The target was a DUF1493 domain-containing protein from Gammaproteobacteria, and the sequence used may be just one domain of it. The site was a largely helical surface with adjoining loops, mixing acidic and hydrophobic side chains. The binder was a nanobody, numbered here sequentially along its chain rather than by an antibody scheme. All structures were computer models, and every effect on binding was predicted from their interfaces, not measured.

Target sequence: MNPVTKQEVEAIFLKQTGLRPEELFPSSRLEQDCGITGDDAWELLEAIQEKFGTDLSDLDFELYFHGEAEGLLSRLLNRSREKHRLAFPVTVNHLFQVVEKGKWFAPPKVRKI

Starting nanobody: QVQLVESGGGVVQTGDSLMLSCTVSGHISSIFLMGWFRQTPRKQREFVAAIRRSGGRTIYGNSVKGRFTVSRDNAKNMVYLRMNSLKPEDTAVYFCAVLTKPTFRYEVASEYDYWGQGTQVTVSS

Predicted structure:
Amino acid sequence: MNPVTKQEVEAIFLKQTGLRPEELFPSSRLEQDCGITGDDAWELLEAIQEKFGTDLSDLDFELYFHGEAEGLLSRLLNRSREKHRLAFPVTVNHLFQVVEKGKWFAPPKVRKI
Amino acid sequence: QVQLVESGGGVVQTGDSLMLSCTVSGHISSIFLMGWFRQTPRKQREFVAAIRRSGGRTIYGNSVKGRFTVSRDNAKNMVYLRMNSLKPEDTAVYFCAVLTKPTFRYEVASEYDYWGQGTQVTVSS
Repeated sequence: MNPVTKQEVEAIFLKQTGLRPEELFPSSRLEQDCGITGDDAWELLEAIQEKFGTDLSDLDFELYFHGEAEGLLSRLLNRSREKHRLAFPVTVNHLFQVVEKGKWFAPPKVRKI
Repeated sequence: QVQLVESGGGVVQTGDSLMLSCTVSGHISSIFLMGWFRQTPRKQREFVAAIRRSGGRTIYGNSVKGRFTVSRDNAKNMVYLRMNSLKPEDTAVYFCAVLTKPTFRYEVASEYDYWGQGTQVTVSS
């Protein structure tokens, strides 16, 4: 990735999350580690699309992030979706790669230990 | 289940302003985006504008940006479309629509789950 582009993506992350630069790691999982989900996750992705023109039309948002209105009952009824979110976490580095490609693609499956 | 009723359409002159209203009722807690589309007889439904149910984020189609304003009143369950500097090209049936799940395909009419009956706007030259 172009270093200037990487800095611009990092700036969006820091602005949208309120994290300090030293708290932002490429391996950090947006929902699972940073608590970025629901409206926060949506707004981060909107900012990326707006800044870089990244095509997010193929992103099935609820497959990777809990929705704002998603309640406990919905989570219990959709156990395969919950498993998918844990197995295919969206990381900071994955989002860098999405910006570099200009288009959404699925993150890799997490290998157990 | 969500029900939508549009009002405020009519016949106006080029350069006039008009405000459309949409009354939203039913299972409103499921709403992600509240949007406006328009349709002419020979064209597919064109995205006009949308607003999140929460927060202040608004989205506009390129052909209306700077002239139209979408807003909402959640206490009254209303969505508004203020249309300024109207042109004959804005003549269409305007539909209110609701999107119940987050998607970046929010300009695609088939993604919207609930639709109003539409209200006619006619702009005379």

At the start, the nanobody's CDR1 and CDR3 lay against the target's Trp42, while CDR2 faced Asp39 and Glu46. Each candidate was made from, and compared with, the best design so far, which I'll call the incumbent. Swaps are always in the nanobody, and the residues they touch belong to the target.

The first candidate had tyrosine in place of Phe32 in CDR1 and proline in place of Arg57 in CDR2. Phe32 had rested on Trp42, and Arg57 had formed a salt bridge with Glu46. The pair was predicted to bind far worse, and no reliable pose emerged. Proline removes the positive charge and constrains the backbone, which could explain it, but the tyrosine may have contributed too.

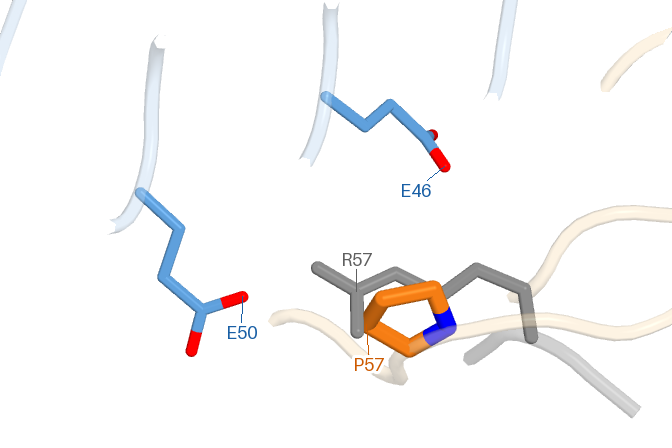
Proline in place of Arg57 near Glu46 and Glu50, with the old side chain gray, the new one orange and target residues blue, as in all close-ups. Here and below, any dashes link polar atoms that lie close in one sampled model; the description keeps to bonds found in a majority of the models.

Next came threonine in place of Ser54, a CDR2 residue hydrogen bonded to Asp39. Predicted binding was about the same, so serine stayed. Threonine only grazed Asp39, suggesting that the serine's hydrogen bond had been worth little.

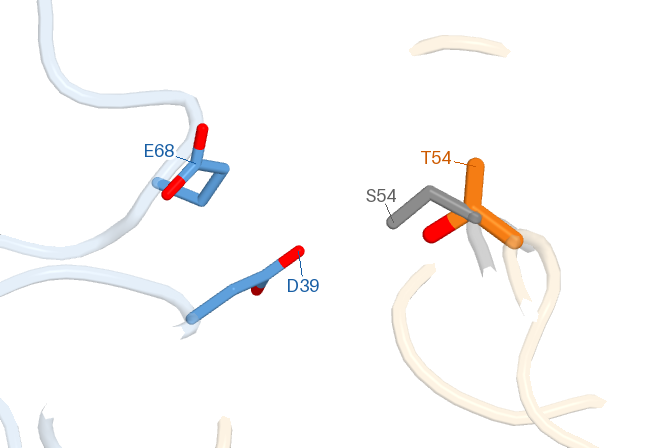
Threonine in place of Ser54, shown with the target's Asp39 and Glu68.

In CDR3, Pro102 sat against Trp42, Phe61 and Glu62. With glycine in place of Pro102, the nanobody was predicted to bind far worse and could not be placed with confidence. Glycine offers no side chain to those aromatic rings and loosens a loop that proline stiffens, so both packing and shape may have suffered.

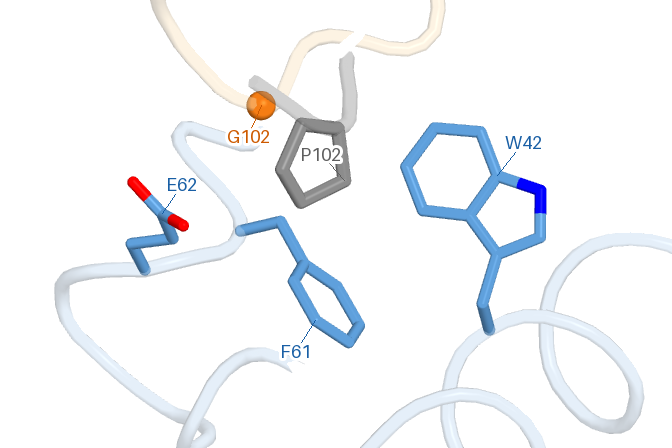
Glycine in place of Pro102, beside the target's Trp42, Phe61 and Glu62.

Another candidate put aspartate in place of Ser29, which brushed Ala69 from CDR1. This made no real difference to predicted binding and was not kept. Aspartate made the same glancing contact, so the position was probably too peripheral for its charge to matter.

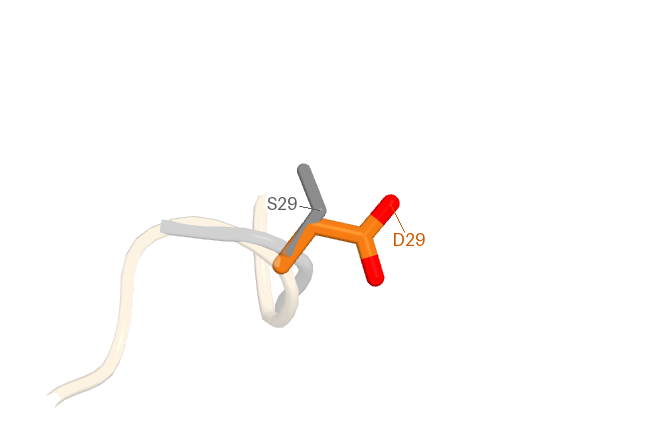
Aspartate in place of Ser29, with no target residue close enough to draw.

Glutamate in place of Arg105 reversed the charge of a CDR3 residue that leaned on Ser57. The prediction was for much worse binding, with no dependable pose. Arg105 had no salt bridge to lose, but an added negative charge was plausibly unwelcome near such an acidic surface.

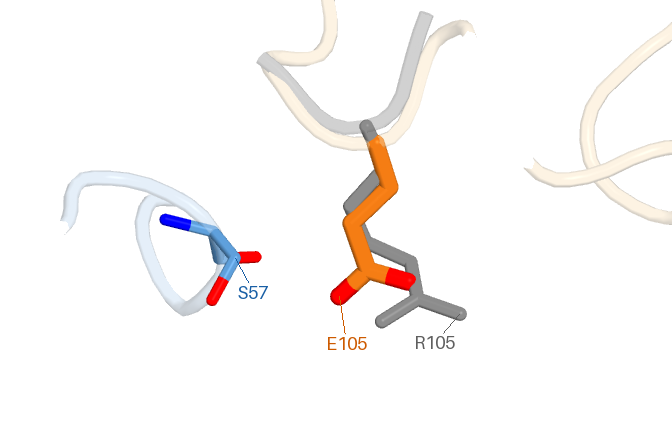
Glutamate in place of Arg105, next to the target's Ser57.

Its neighbour Tyr106 hydrogen bonded to Gln49. The candidate with isoleucine in place of Tyr106 was predicted to bind far worse, and its position on the target was uncertain. Isoleucine has neither the hydroxyl nor the long, flat ring, and either could have mattered.

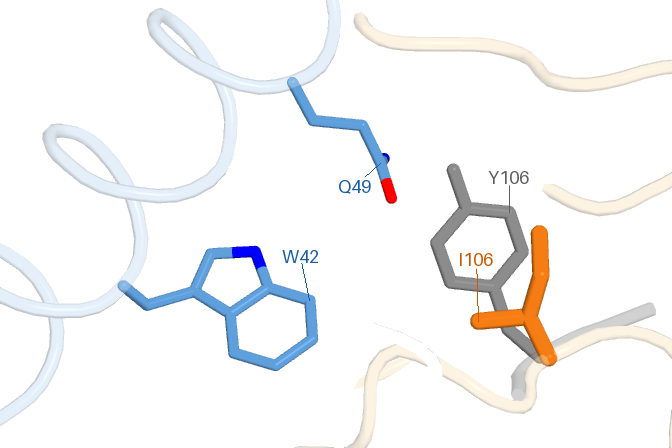
Isoleucine in place of Tyr106, with the target's Trp42 and Gln49.

One candidate then changed all three CDRs, with lysine in place of Phe32, arginine in place of Ser54 and tyrosine in place of Pro102. The old residues had touched Trp42, Asp39 and the Trp42/Phe61/Glu62 patch, respectively. It was predicted to bind better and became the incumbent.

Lys32 still lay on Trp42, and Arg54 formed a salt bridge with Asp39, while the nanobody's Arg52 left Asp39 to pair with Glu43 and Glu46. Tyr102 kept the proline's contacts, reached Gly38 and Gly67, and hydrogen bonded to Asp39 and the backbone of Glu68. Added positive charge and a larger ring both seemed suited to this surface, though this candidate alone could not divide the credit.

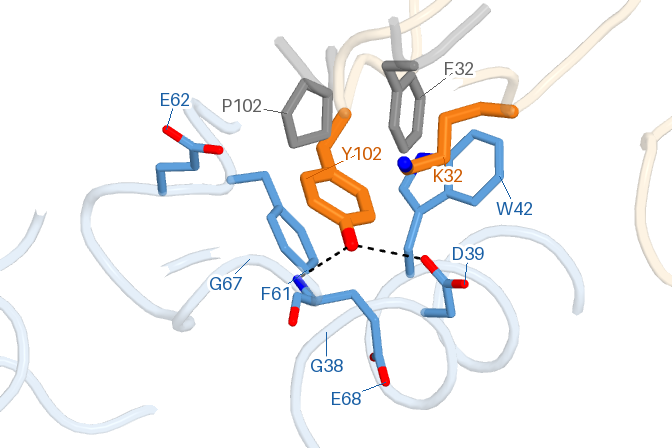
Tyrosine in place of Pro102 and lysine in place of Phe32, amid the target's Gly38, Asp39, Trp42, Phe61, Glu62, Gly67 and Glu68.

The following candidate had lysine in place of Tyr102, aspartate in place of Arg105 and arginine in place of Tyr106. Tyr102 had held the contacts just described, Arg105 had touched Ser57, and Tyr106 by then lay against Trp42 and Glu46, hydrogen bonding to the latter. Far worse binding was predicted, without a trustworthy pose. Losing both rings and again making position 105 acidic offered several possible causes, which could not be separated.

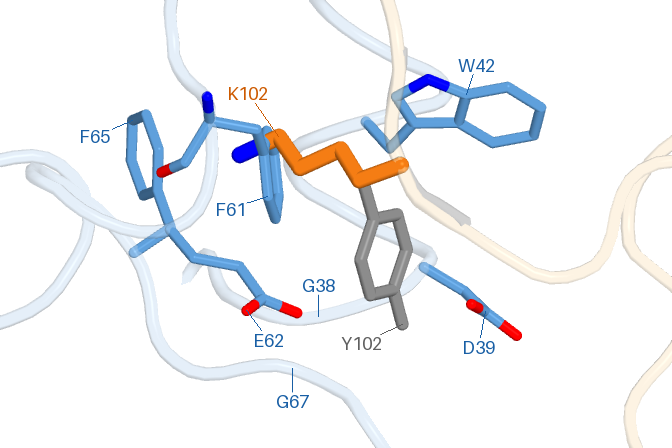
Lysine in place of Tyr102, laid onto the incumbent's pose near the target's Asp39, Trp42, Phe61 and Glu62.

Threonine in place of Leu99 altered a CDR3 position with no consistent target contact. The candidate was predicted to bind better and took over as incumbent. Threonine made no lasting contact either, so the interface did not explain the gain. An effect on the loop's shape is only a guess.

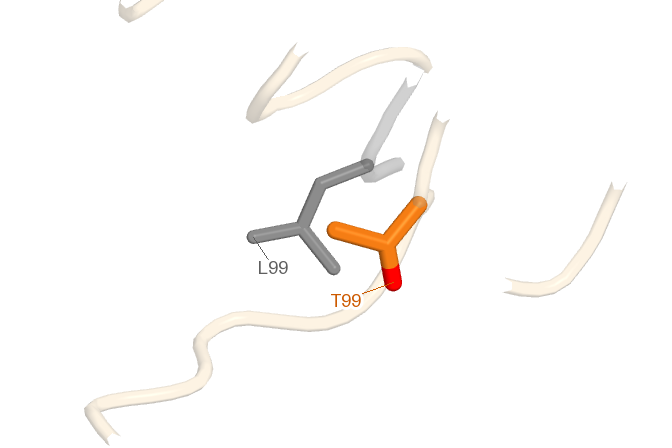
Threonine in place of Leu99, with no target residue near enough to show.

Phe104 in CDR3 nestled among Trp42, Leu45, Glu46, Leu56, Leu59 and Phe61. Tyrosine in place of Phe104 was predicted to bind worse and was dropped. It kept most of that packing and hydrogen bonded to the Trp42 backbone, but lost Phe61. In such a greasy pocket, the new bond probably did not repay the cost of accommodating a hydroxyl.

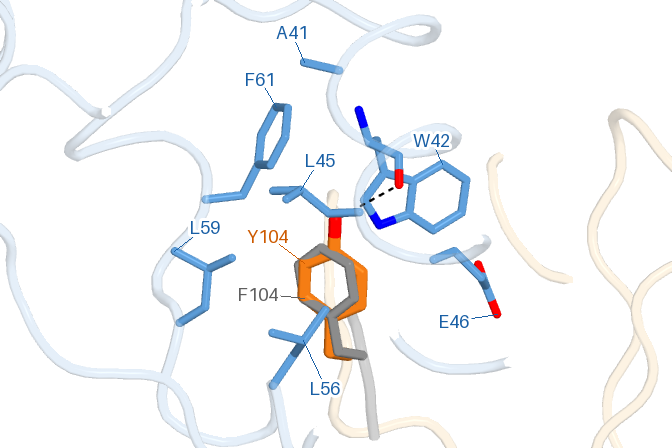
Tyrosine in place of Phe104, among the target's Trp42, Leu45, Glu46, Leu56, Leu59 and Phe61.

Tryptophan in place of Arg52 was then paired with aspartate in place of Phe104. The CDR2 arginine had lain on Trp42 and formed a salt bridge with Glu46, while Phe104 filled its pocket. This candidate was predicted to bind far worse, and modelling gave no convincing pose. A charge among leucines was a likely problem, although the bulky tryptophan could also have been responsible.

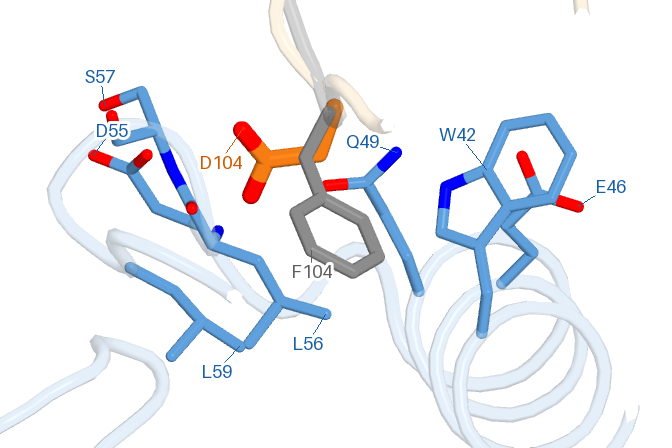
Aspartate in place of Phe104, laid onto the incumbent's pose near the target's Trp42, Glu46, Leu56 and Leu59.

Phenylalanine in place of Tyr102 removed just the hydroxyl from a residue that packed around Trp42 and Phe61 and hydrogen bonded to Asp39 and the Glu68 backbone. The nanobody was predicted to bind worse for it. Most packing survived, but both hydrogen bonds and the Glu62 contact vanished, and a new salt bridge from Lys32 to Glu68 evidently did not compensate. The hydroxyl seemed useful here because it had polar partners, in contrast to the largely hydrophobic setting of position 104.

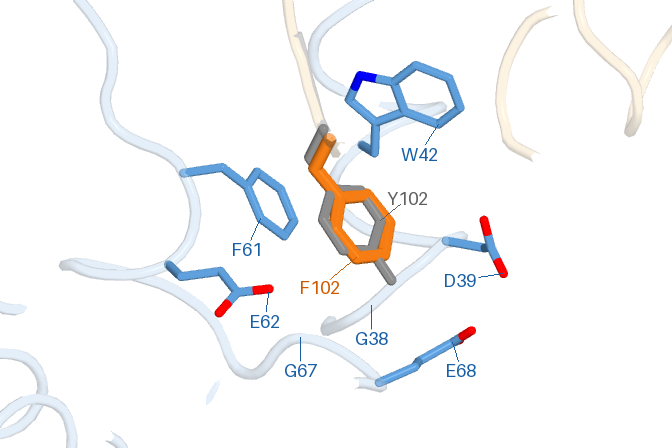
Phenylalanine in place of Tyr102, with the target's Asp39, Trp42, Phe61, Glu62 and Glu68.

A further candidate combined threonine in place of Ile28, serine in place of Arg54 and leucine in place of Tyr102. Ile28 in CDR1 had no regular contact, whereas Arg54 and Tyr102 both engaged Asp39, and Tyr102 also covered the aromatic patch. Predicted binding was much worse, with no settled pose. Giving up the salt bridge along with the tyrosine's ring and hydroxyl was a plausible cause, though no swap was isolated.

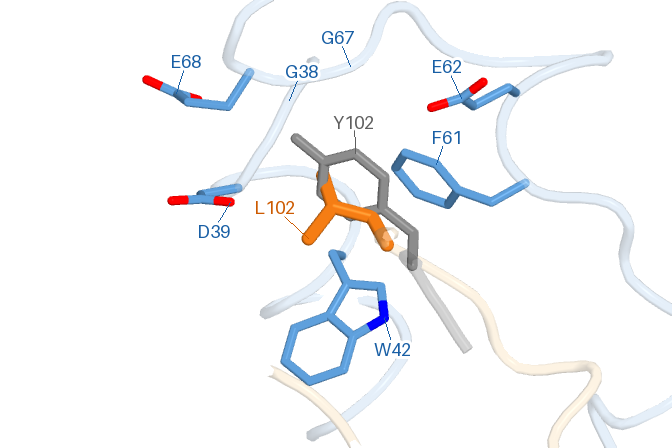
Leucine in place of Tyr102, near the target's Asp39, Trp42, Phe61, Glu62 and Glu68.

Then came tyrosine in place of Lys32, tyrosine in place of Met34 and serine in place of Arg54. Lys32 had lain on Trp42 and, like Arg54, paired with Asp39, while Met34 in CDR1 had no persistent contact. Together they were predicted to bind far worse. Tyr32 still touched Trp42, Tyr34 stayed off the target, Ser54 hydrogen bonded to Asp39, and Tyr102 stopped packing against Asp39. The lost salt bridges probably mattered, though the larger residue at 34 might also have disturbed the nanobody itself.

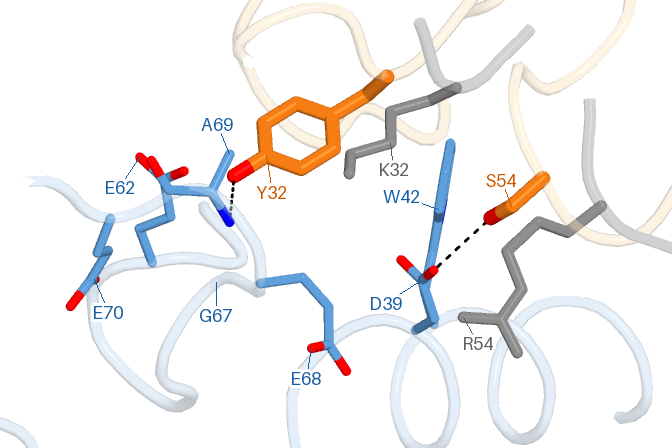
Tyrosine in place of Lys32 and serine in place of Arg54, with the target's Asp39, Trp42, Glu62 and Glu68.

Serine in place of Gly55 added a side chain at a CDR2 position that had made no steady contact. It was predicted to bind better, making this the new incumbent. Ser55 only skimmed Glu43, which hardly explained the gain, although it may have steadied the loop carrying Arg54.

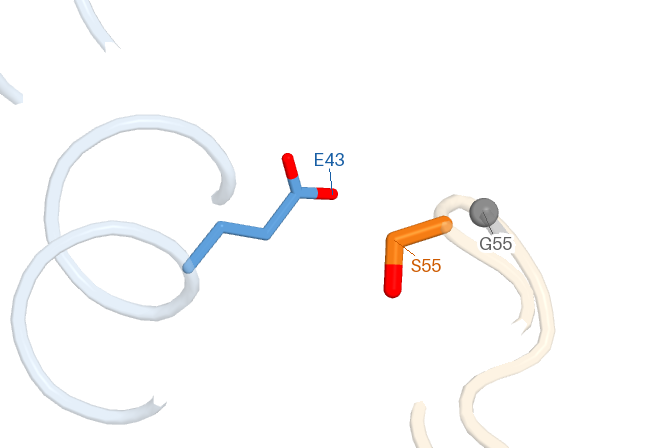
Serine in place of Gly55, near the target's Glu43.

In that incumbent, Arg54 formed salt bridges with Asp39, Asp40 and Glu43. Serine in place of Arg54, this time alone, was predicted to bind worse, so arginine stayed. Serine made only faint contact with Asp39 and Glu43. This isolated the arginine's contribution and suggested that the acidic cluster called for reach and positive charge.

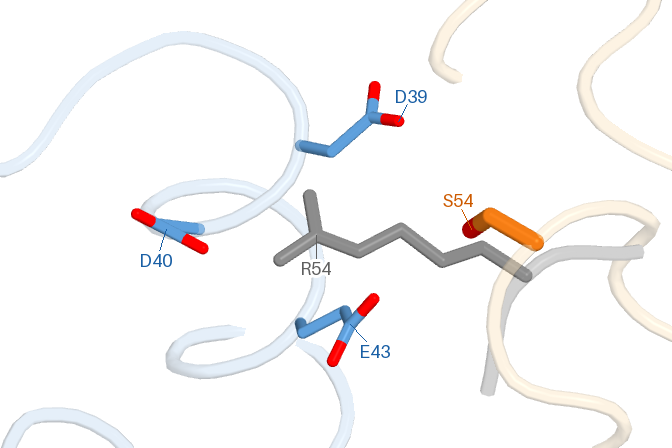
Serine in place of Arg54, facing the target's Asp39, Asp40 and Glu43.

Asparagine in place of Arg52 was tried with threonine in place of Asp113. Arg52 had been lying on Trp42 and pairing with Glu46, while Asp113 in CDR3 had no stable target contact. The pair was predicted to bind better and was carried forward. Asn52 kept the Trp42 contact and hydrogen bonded to Glu46, and Thr113 remained off the target. The nanobody's Leu33 now reached Trp42, while Phe104 lost its contact with Glu46. A smaller residue at 52 may have let the loops settle around Trp42, but removing the negative charge at 113 could also have helped.

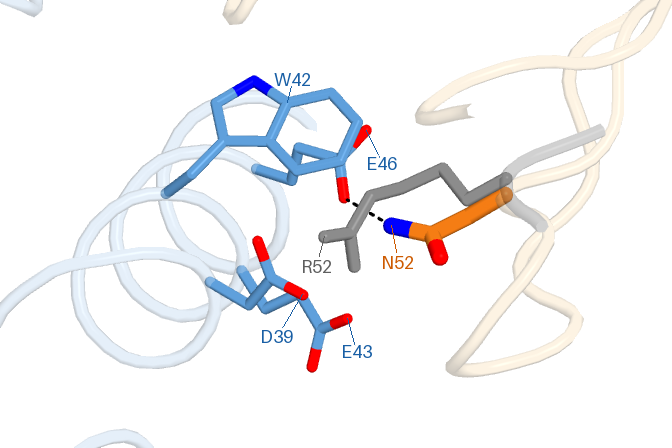
Asparagine in place of Arg52, with the target's Asp39, Trp42, Glu43 and Glu46.

That candidate was the best overall, with a confidently modelled interface, and was predicted to bind far better than the starting nanobody. It carried the swaps to Lys32, Asn52, Arg54, Ser55, Thr99, Tyr102 and Thr113.

Final nanobody: QVQLVESGGGVVQTGDSLMLSCTVSGHISSIKLMGWFRQTPRKQREFVAAINRRSGRTIYGNSVKGRFTVSRDNAKNMVYLRMNSLKPEDTAVYFCAVTTKYTFRYEVASEYTYWGQGTQVTVSS

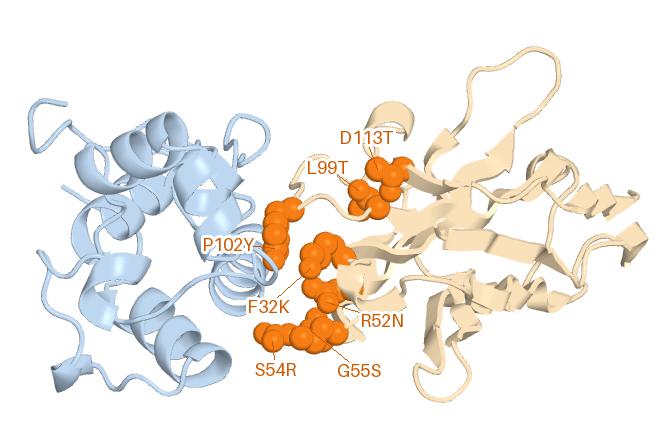
The final complex, with the target pale blue, the nanobody pale orange and side chains that differ from the start as orange spheres.

Overall, the predictions favored a binder that surrounded the target's Trp42, here with Lys32, Leu33, Asn52, Tyr102 and Phe104, plus a backbone hydrogen bond from Thr103. The two main rings had different needs: phenylalanine at 104 for the pocket lined by Leu45, Leu56, Leu59 and Phe61, and tyrosine at 102 to reach Asp39 and the Glu68 backbone.

They also favored well-placed positive charge, most clearly Arg54 at the target's Asp39, Asp40 and Glu43. In the final model Lys32 paired with Asp39 and Arg57 with Glu50, though neither was tested alone, and neutral asparagine sufficed at 52. Serine at 55 and threonine at 99 were preferred for reasons the contacts left unclear. The swaps to avoid, by these predictions, were an acid at 105, a polar group at 104, glycine or phenylalanine at 102, serine in place of Arg54 and isoleucine in place of Tyr106.